# Editing a minibinder against a Lactobacillaceae RNA-directed DNA polymerase

Target, possibly a single domain of the polymerase: MTRFKVSPNSAIKAYFDTVNHDLLMNFIKQRVTDPWLLHLIRRFLTSGVMNGELFRKTTKGIPQGGNLSPLLANIYLNELDKLLTQRGHQFVRYADDCNIYVRSKRAGERVLHNVTIFLEIKL

Starting binder, 80 residues: MKVKISEKQMRKAYKVLYDLAEEQAEETIERVKRVAEENPDVDVDELIDEVEEYSEESWENARELIMSAVEDGFIEVEED

Backbone model:
């Protein structure tokens, strides 16, 4: 049985730039109860770009390459895992690396489109 | 803004983050095995190695966040 593999990795990476911090913190609070650790995580999320530019606080996005990015990505993208599971898709995802195994190229194109829509609208 | 914590609080935070990284890795490894049952081209051993490496990196990155906050003076750790 031959399957095709599609990878929505670029859509996931673009999504990290737009993740709502309040929503992410709500998911994190389900796992983390220490107020000081929650405070530290929020400060990490709000850090700005420092490469020759003025520091700016942000209200969206997860800093890529940051110390918590893999953990945070997995907490937030668990909602994508739920969607893929509910739809009966076979997939492997760890952080922003995701592979979905489909039976045809057309199915792969449809799944990529649906994942992109889900990330943009539901999250 | 500075936050004062005990060494016990800091160790608890490390454990919370470590357990989260381990839970995420275990869930992913289970899925890799299920996917491989229906997809013979999937190299299970390679994917498990990659997930375990990513989990270790994720845990070390979480440790560095706390250590960096201490070094930067955002967190002050007090002896018990």
């Amino acid at each position: 049985m031959t399957r095709f593999k599609v990878s929505p990795n670029s859509a996931i990476k673009a999504y990290f730039d737009t993740v709502n911090h309040d929503l992410l913190m709500n998911f994190i609070k389900q796992r983390v109860t220490d107020p000081w650790l929650l405070h530290l995580i929020r400060r990490f999320l709000t850090s700005g770009v420092m490469n020759g530019e003025l520091f700016r606080k942000t209200t969206k996005g997860i800093p890529q390459g940051g110390n918590l990015s893999p953990l945070l990505a997995n907490i937030y993208l668990n909602e994508l895992d739920k969607l893929l599971t509910q739809r009966g898709h076979q997939f492997v995802r760890y952080a922003d690396d995701c592979n979905i195994y489909v039976r045809s190229k057309r199915a792969g194109e449809r799944v990529l489109h649906n994942v992109t829509i889900f990330l943009e609208i539901k999250l | 803004m500075k936050v004062k914590i005990s060494e016990k609080q800091m160790r608890k935070a490390y454990k919370v983050l470590y357990d989260l990284a381990e839970e995420q890795a275990e869930e992913t490894i289970e899925r890799v095995k299920r996917v491989a049952e229906e997809n013979p081209d999937v190299d299970v051993d390679e994917l498990i190695d990659e997930v375990e490496e990513y989990s270790e990196e994720s845990w070390e990155n979480a440790r560095e966040l706390i250590m960096s906050a201490v070094e930067d003076g955002f967190i002050e750790v007090e002896e018990d």

The site combined a helical surface (target W36, L37, L40, F44, L68, P70 and L71) with a strand spanning target Q90 to Y94. The binder met it mainly through two helices. All structures and outcomes described here were computed, and none was measured. Each round was compared with the parent sequence, the best design up to that point.

## Round 1: Q24E and S55A

Q24E with S55A left predicted affinity about the same, and the parent sequence stayed. In helix 1, binder E24 kept the hydrogen bond to target N74 but lost the one to the target L71 backbone, which glutamate cannot donate. Binder position 55 made no lasting contact as either residue.

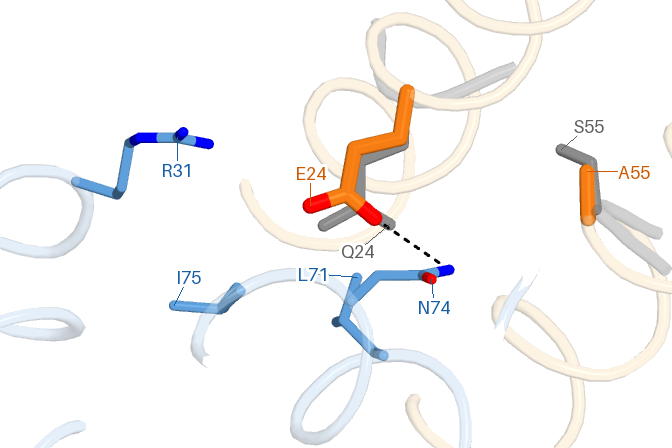
Q24E and S55A with target R31, L71, N74 and I75, showing old side chains in gray, new ones in orange and target residues in blue. Here and below, any dashes link polar atoms that lie close in one sampled model; a bond that most other predictions lack is treated as absent in the text.

## Round 2: V42I and L65M

V42I with L65M scored level with the parent sequence and was not kept. Binder loop residue 42 still lay against target Y101. In helix 2, binder M65 retained target L40 and F44 and traded L68 for I41, preserving a hydrophobic contact.

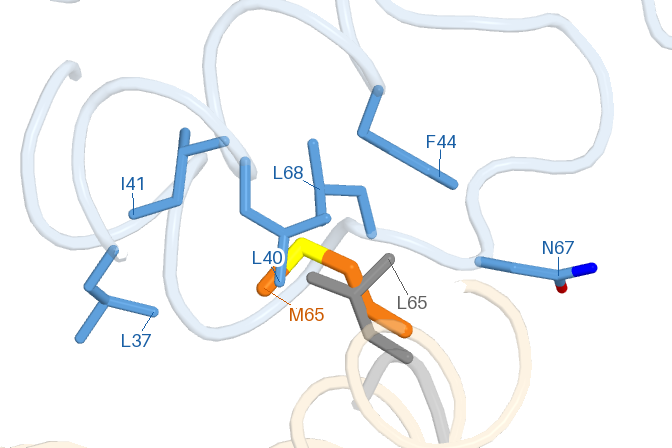
L65M with target L40, I41, F44 and L68.

## Round 3: Q24R and L65M

Q24R with L65M made no clear predicted difference and was set aside. Binder R24 gave up glutamine's hydrogen bonds for one to target N78 and a salt bridge with target D81, but approached the like-charged target R93. Binder M65 covered the same residues as leucine.

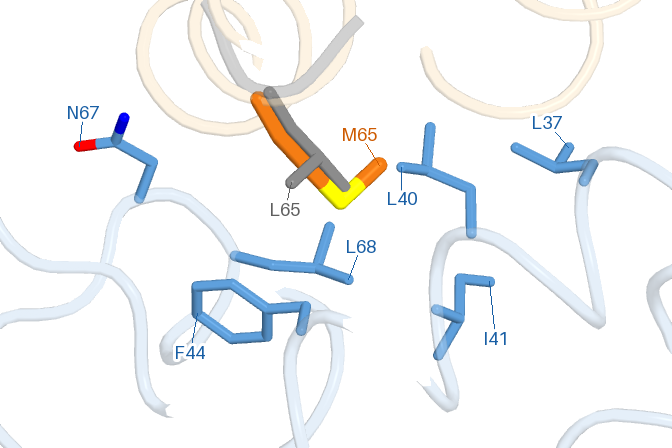
L65M with target L40, F44 and L68.

## Round 4: K12L and V51I

Predicted affinity held steady with K12L and V51I, so the parent sequence remained. In helix 1, binder L12 lost lysine's salt bridge with target D34. In helix 2, binder I51 only grazed target Y94, where valine had packed. Neither contact appeared essential.

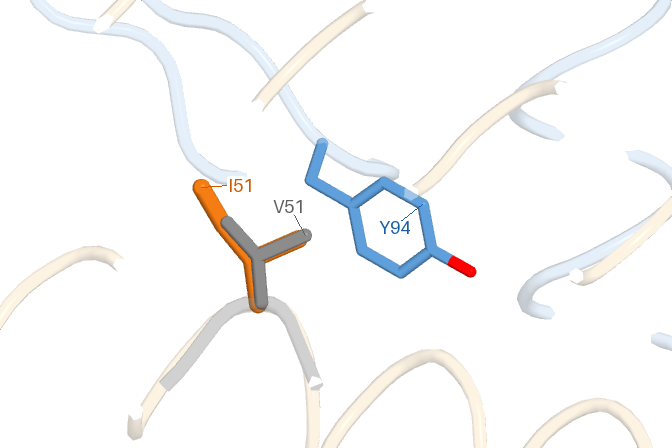
V51I with target Y94.

## Round 5: V16L and L65Y

V16L with L65Y increased predicted affinity, and this design became the parent sequence. In helix 1, binder L16 rested on target V32, which the shorter valine had only brushed. Binder Y65 kept target L40, F44 and L68 and added N67. Fuller packing may have outweighed the loss of binder Q24's hydrogen bonds, although neither edit could be credited alone.

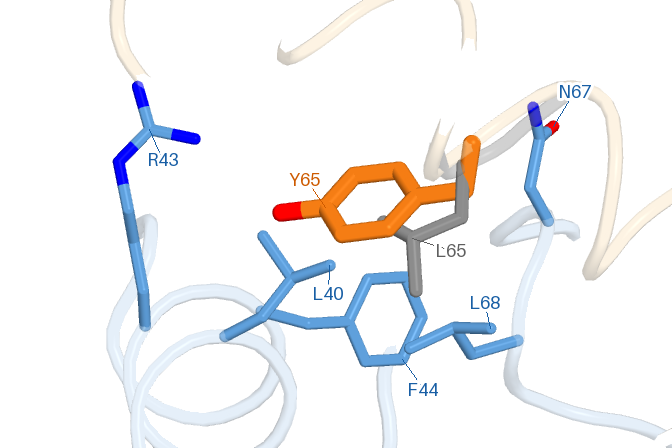
L65Y with target L40, R43, F44, N67 and L68.

## Round 6: Q9L and R31S

Q9L with R31S scored far below the parent sequence and was discarded. In helix 1, binder L9 lost a marginal contact with target W36. Binder S31 hydrogen-bonded to the target F91 backbone but no longer packed on that residue as the long arginine had. Binder L20 also left target L71. Lost packing was a plausible cause.

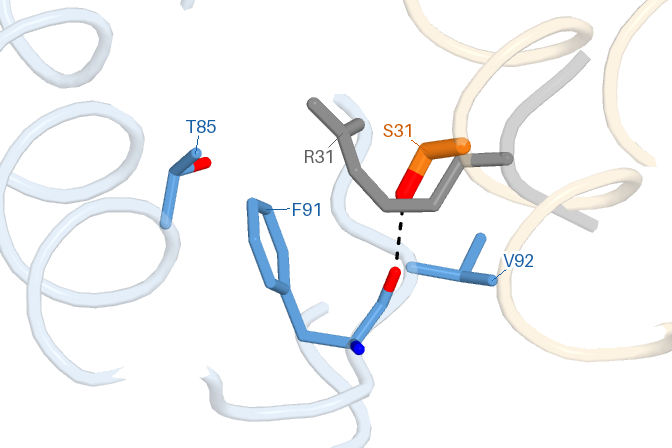
R31S with target T85, F91 and V92.

## Round 7: V3I and K12R

V3I with K12R was a comparable predicted binder and was not adopted. In the first strand, binder I3 packed against target W36 and H39, which valine had hardly reached. Binder R12 preserved the positive charge and the salt bridge with target D34.

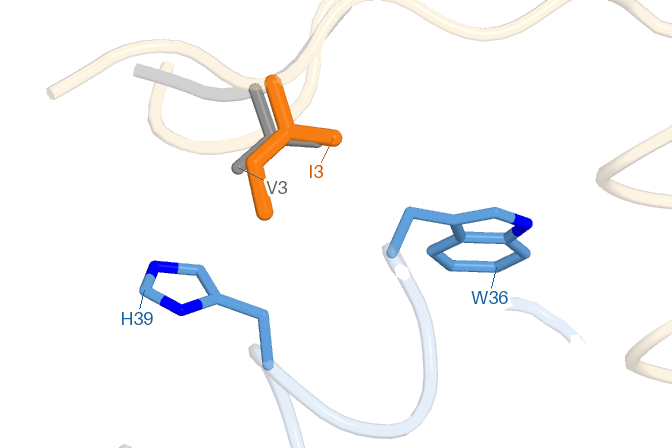
V3I with target W36 and H39.

## Round 8: K12R and Q24E

K12R with Q24E scored alongside the parent sequence, which was retained. Binder R12 again paired with target D34. Binder E24 stayed against target N74 and formed a salt bridge with target R93, but lay near target D81. As with arginine in round 3, attraction and repulsion may have cancelled.

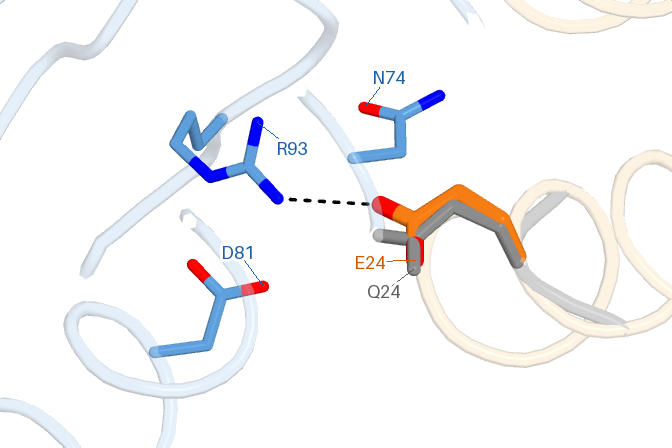
Q24E with target N74, D81 and R93.

## Round 9: L17F and Y65N

L17F with Y65N decreased predicted affinity and was dropped. In helix 1, binder F17 contacted target L71 as leucine had. The small, polar binder N65 lost tyrosine's contacts with target L40, F44, N67 and L68, only skimming S69, and the binder shifted position. Uncovering this largely hydrophobic patch probably contributed.

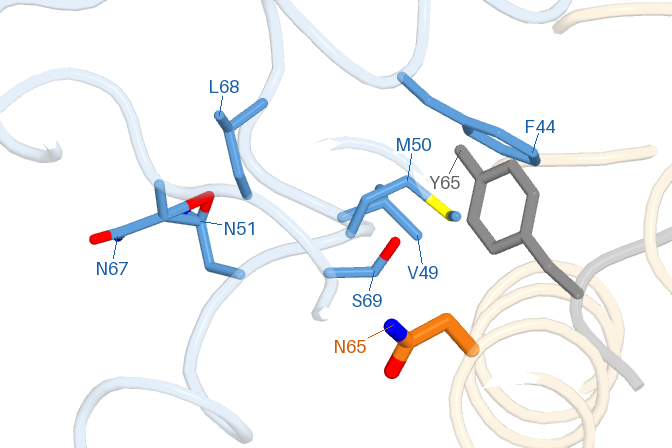
Y65N with target F44, N67, L68 and S69.

## Round 10: L47Y and E50N

L47Y with E50N, both in helix 2, left predicted affinity essentially unchanged and was not kept. Binder Y47 packed on target V92 and Y94, which leucine had scarcely met, and hydrogen-bonded to target N99. Binder N50 preserved glutamate's contacts with target Y94. The contacts did not explain the lack of gain.

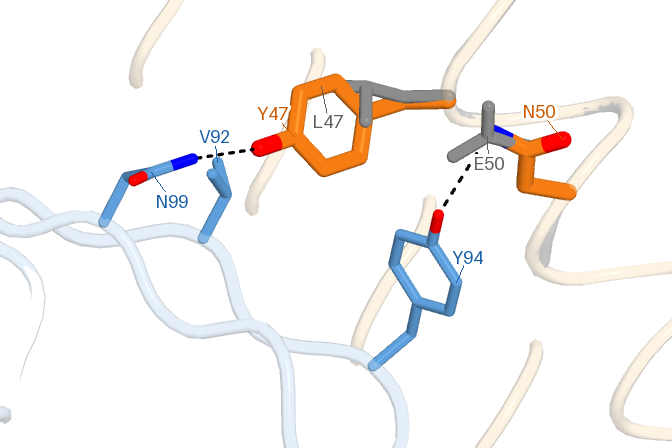
L47Y and E50N with target V92, Y94 and N99.

## Round 11: E38N and V42I

E38N with V42I scored about equal to the parent sequence, which stayed. At the end of helix 1, the shorter binder N38 lost glutamate's hydrogen bond and packing with target Q90, suggesting that these were dispensable. Binder I42 remained on target Y101.

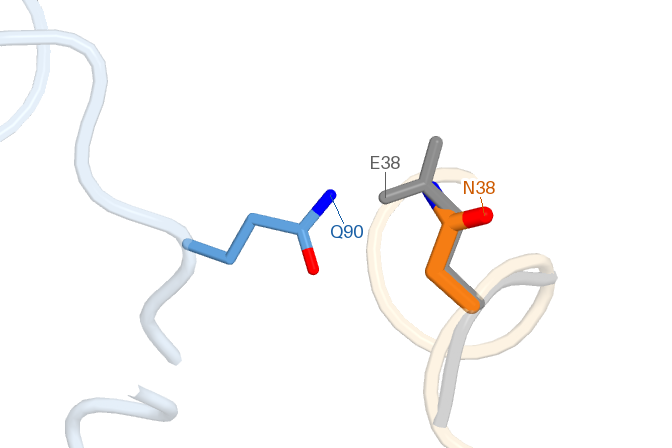
E38N with target Q90.

## Round 12: Y14I and Y65Q

Y14I with Y65Q was a poorer predicted binder and was rejected. Binder position 14, in helix 1, had no stable contact before or after. Binder Q65 hydrogen-bonded to the backbone of target N67 and L68 but stopped packing on target L40 and L68, and the binder moved. Polar bonds apparently did not replace the ring's coverage.

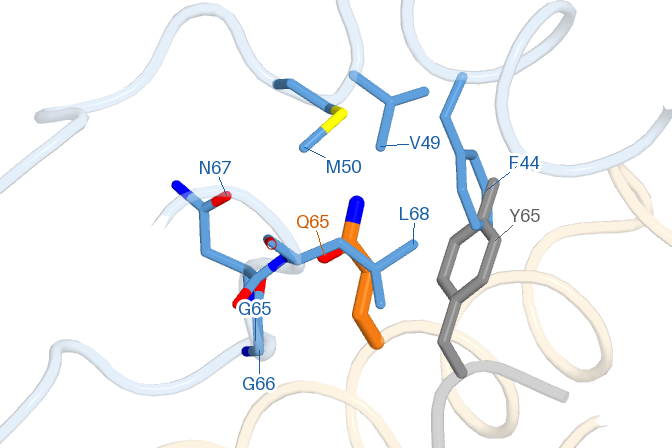
Y65Q with target F44, N67 and L68.

## Round 13: I5L and Y65F

Predicted affinity decreased with I5L and Y65F, and the parent sequence stood. Binder L5, in the first strand, stayed on target W36, though binder I75 left it. Binder F65 retained target L40, F44 and L68 but lost N67. Either the missing hydroxyl or altered packing around target W36 could have been responsible.

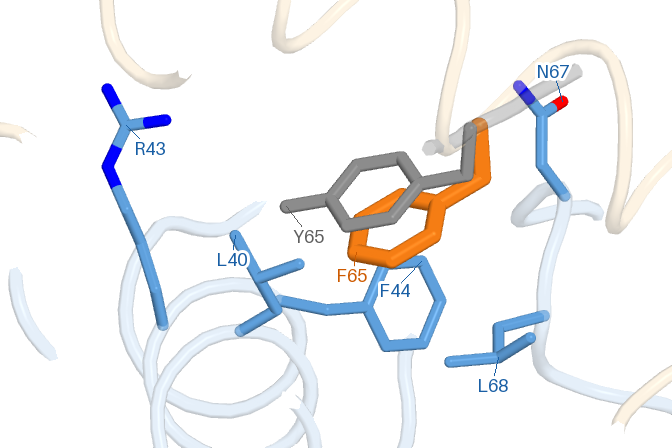
Y65F with target L40, F44, N67 and L68.

## Round 14: Y54R and A62V

Y54R with A62V, both in helix 2, scored above the parent sequence and replaced it. Binder R54 exchanged tyrosine's contacts with target P70 and A95 for packing on target Y94 and a salt bridge with target D97. Binder V62 packed on target L68, which alanine had only grazed. Binder Q24 regained its hydrogen bonds, while binder E50 left target Y94. Charge pairing, added nonpolar bulk or both may have helped.

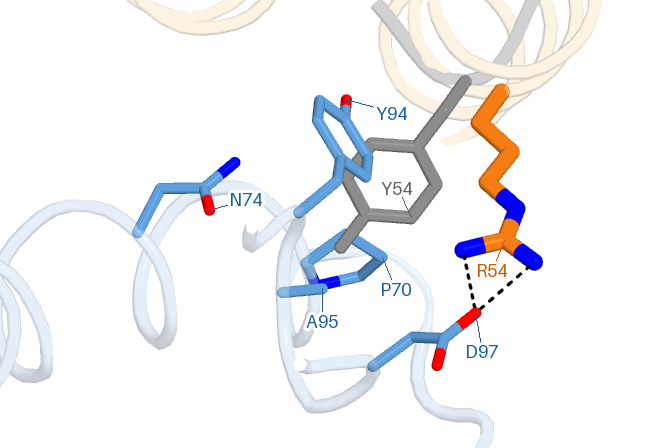
Y54R with target P70, Y94, A95 and D97.

## Round 15: M1F and Y65D

M1F with Y65D sharply decreased predicted affinity and was discarded. At the binder's N terminus, F1 lost methionine's contact with target H39. In the current parent sequence, Y65 both covered its patch and hydrogen-bonded to target R43 and the F44 backbone. Binder D65 lost all of this and lay against target M50 instead. A short, charged side chain probably suited the patch poorly.

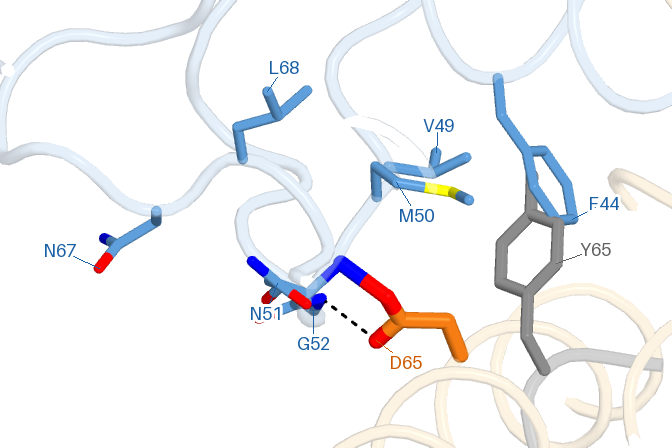
Y65D with target F44, M50, N67 and L68.

## Round 16: M10I and L16A

M10I with L16A scored below the parent sequence and was not retained. Binder position 10, in helix 1, stayed at the fringe of target W36. Binder A16 no longer reached target V32, and binder K12 lost its salt bridge. Together with round 5, this suggested that position 16 benefited from leucine's length.

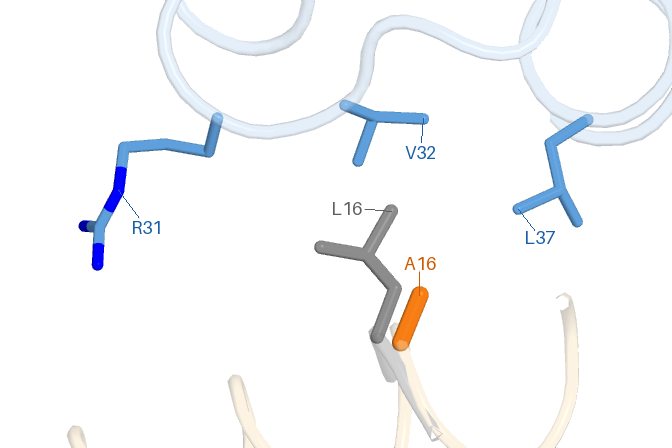
L16A with target R31, V32 and L37.

## Round 17: V35Y and F74R

V35Y with F74R was a much poorer predicted binder, leaving the parent sequence in place. In helix 1, binder Y35 kept target Y101 but lost Q90, F91 and V92, perhaps because the ring was too large. Binder loop residue R74 lost phenylalanine's packing on target H39, L40 and R43, where a positive charge may have been repelled. The two effects could not be separated.

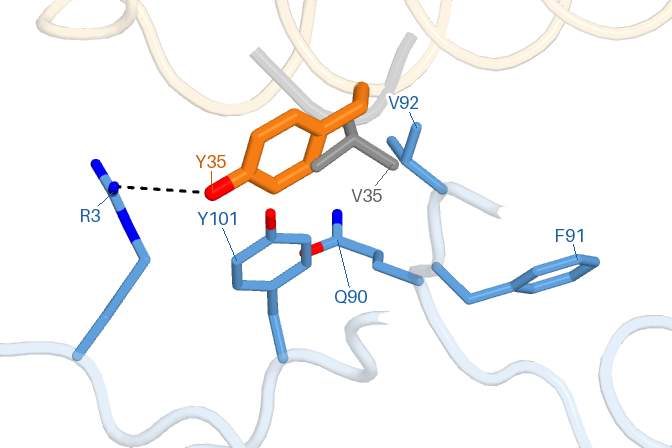
V35Y with target Q90, F91, V92 and Y101.

## The final design

The best design came from round 14 and carried V16L, Y54R, A62V and L65Y. It scored far above the starting binder, with a confidently predicted interface.

Final sequence: MKVKISEKQMRKAYKLLYDLAEEQAEETIERVKRVAEENPDVDVDELIDEVEERSEESWENVREYIMSAVEDGFIEVEED

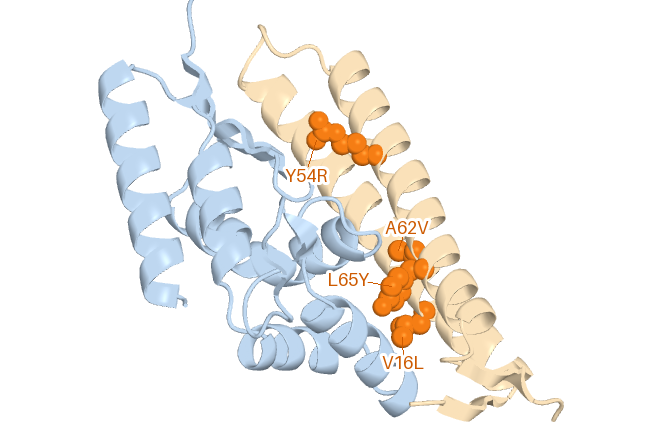
The final complex, with the target in pale blue, the binder in pale orange and side chains that differ from the start as orange spheres.

## What the predictions favor

Because edits came in pairs, individual preferences remain inferences. The predictions favored tyrosine at binder position 65, covering target L40, F44, N67 and L68 with a hydroxyl available for hydrogen bonds. They also favored binder L16 on target V32, binder V62 on target L68 and binder R54 opposite target D97. Other packing worth preserving came from the long binder R31 on target F91, the compact binder V35 on the target strand, the aromatic binder F74 by target L40, and nonpolar binder I5 and I75 on target W36.

Changes to avoid were asparagine, glutamine or aspartate at binder position 65, shortening 16 or 31, and combining a bulky 35 with a positive 74. Even phenylalanine at 65 scored lower when paired with I5L. Binder positions 12, 24, 38 and 42 tolerated the substitutions tried, and neither charge at 24, between target D81 and R93, brought a predicted gain.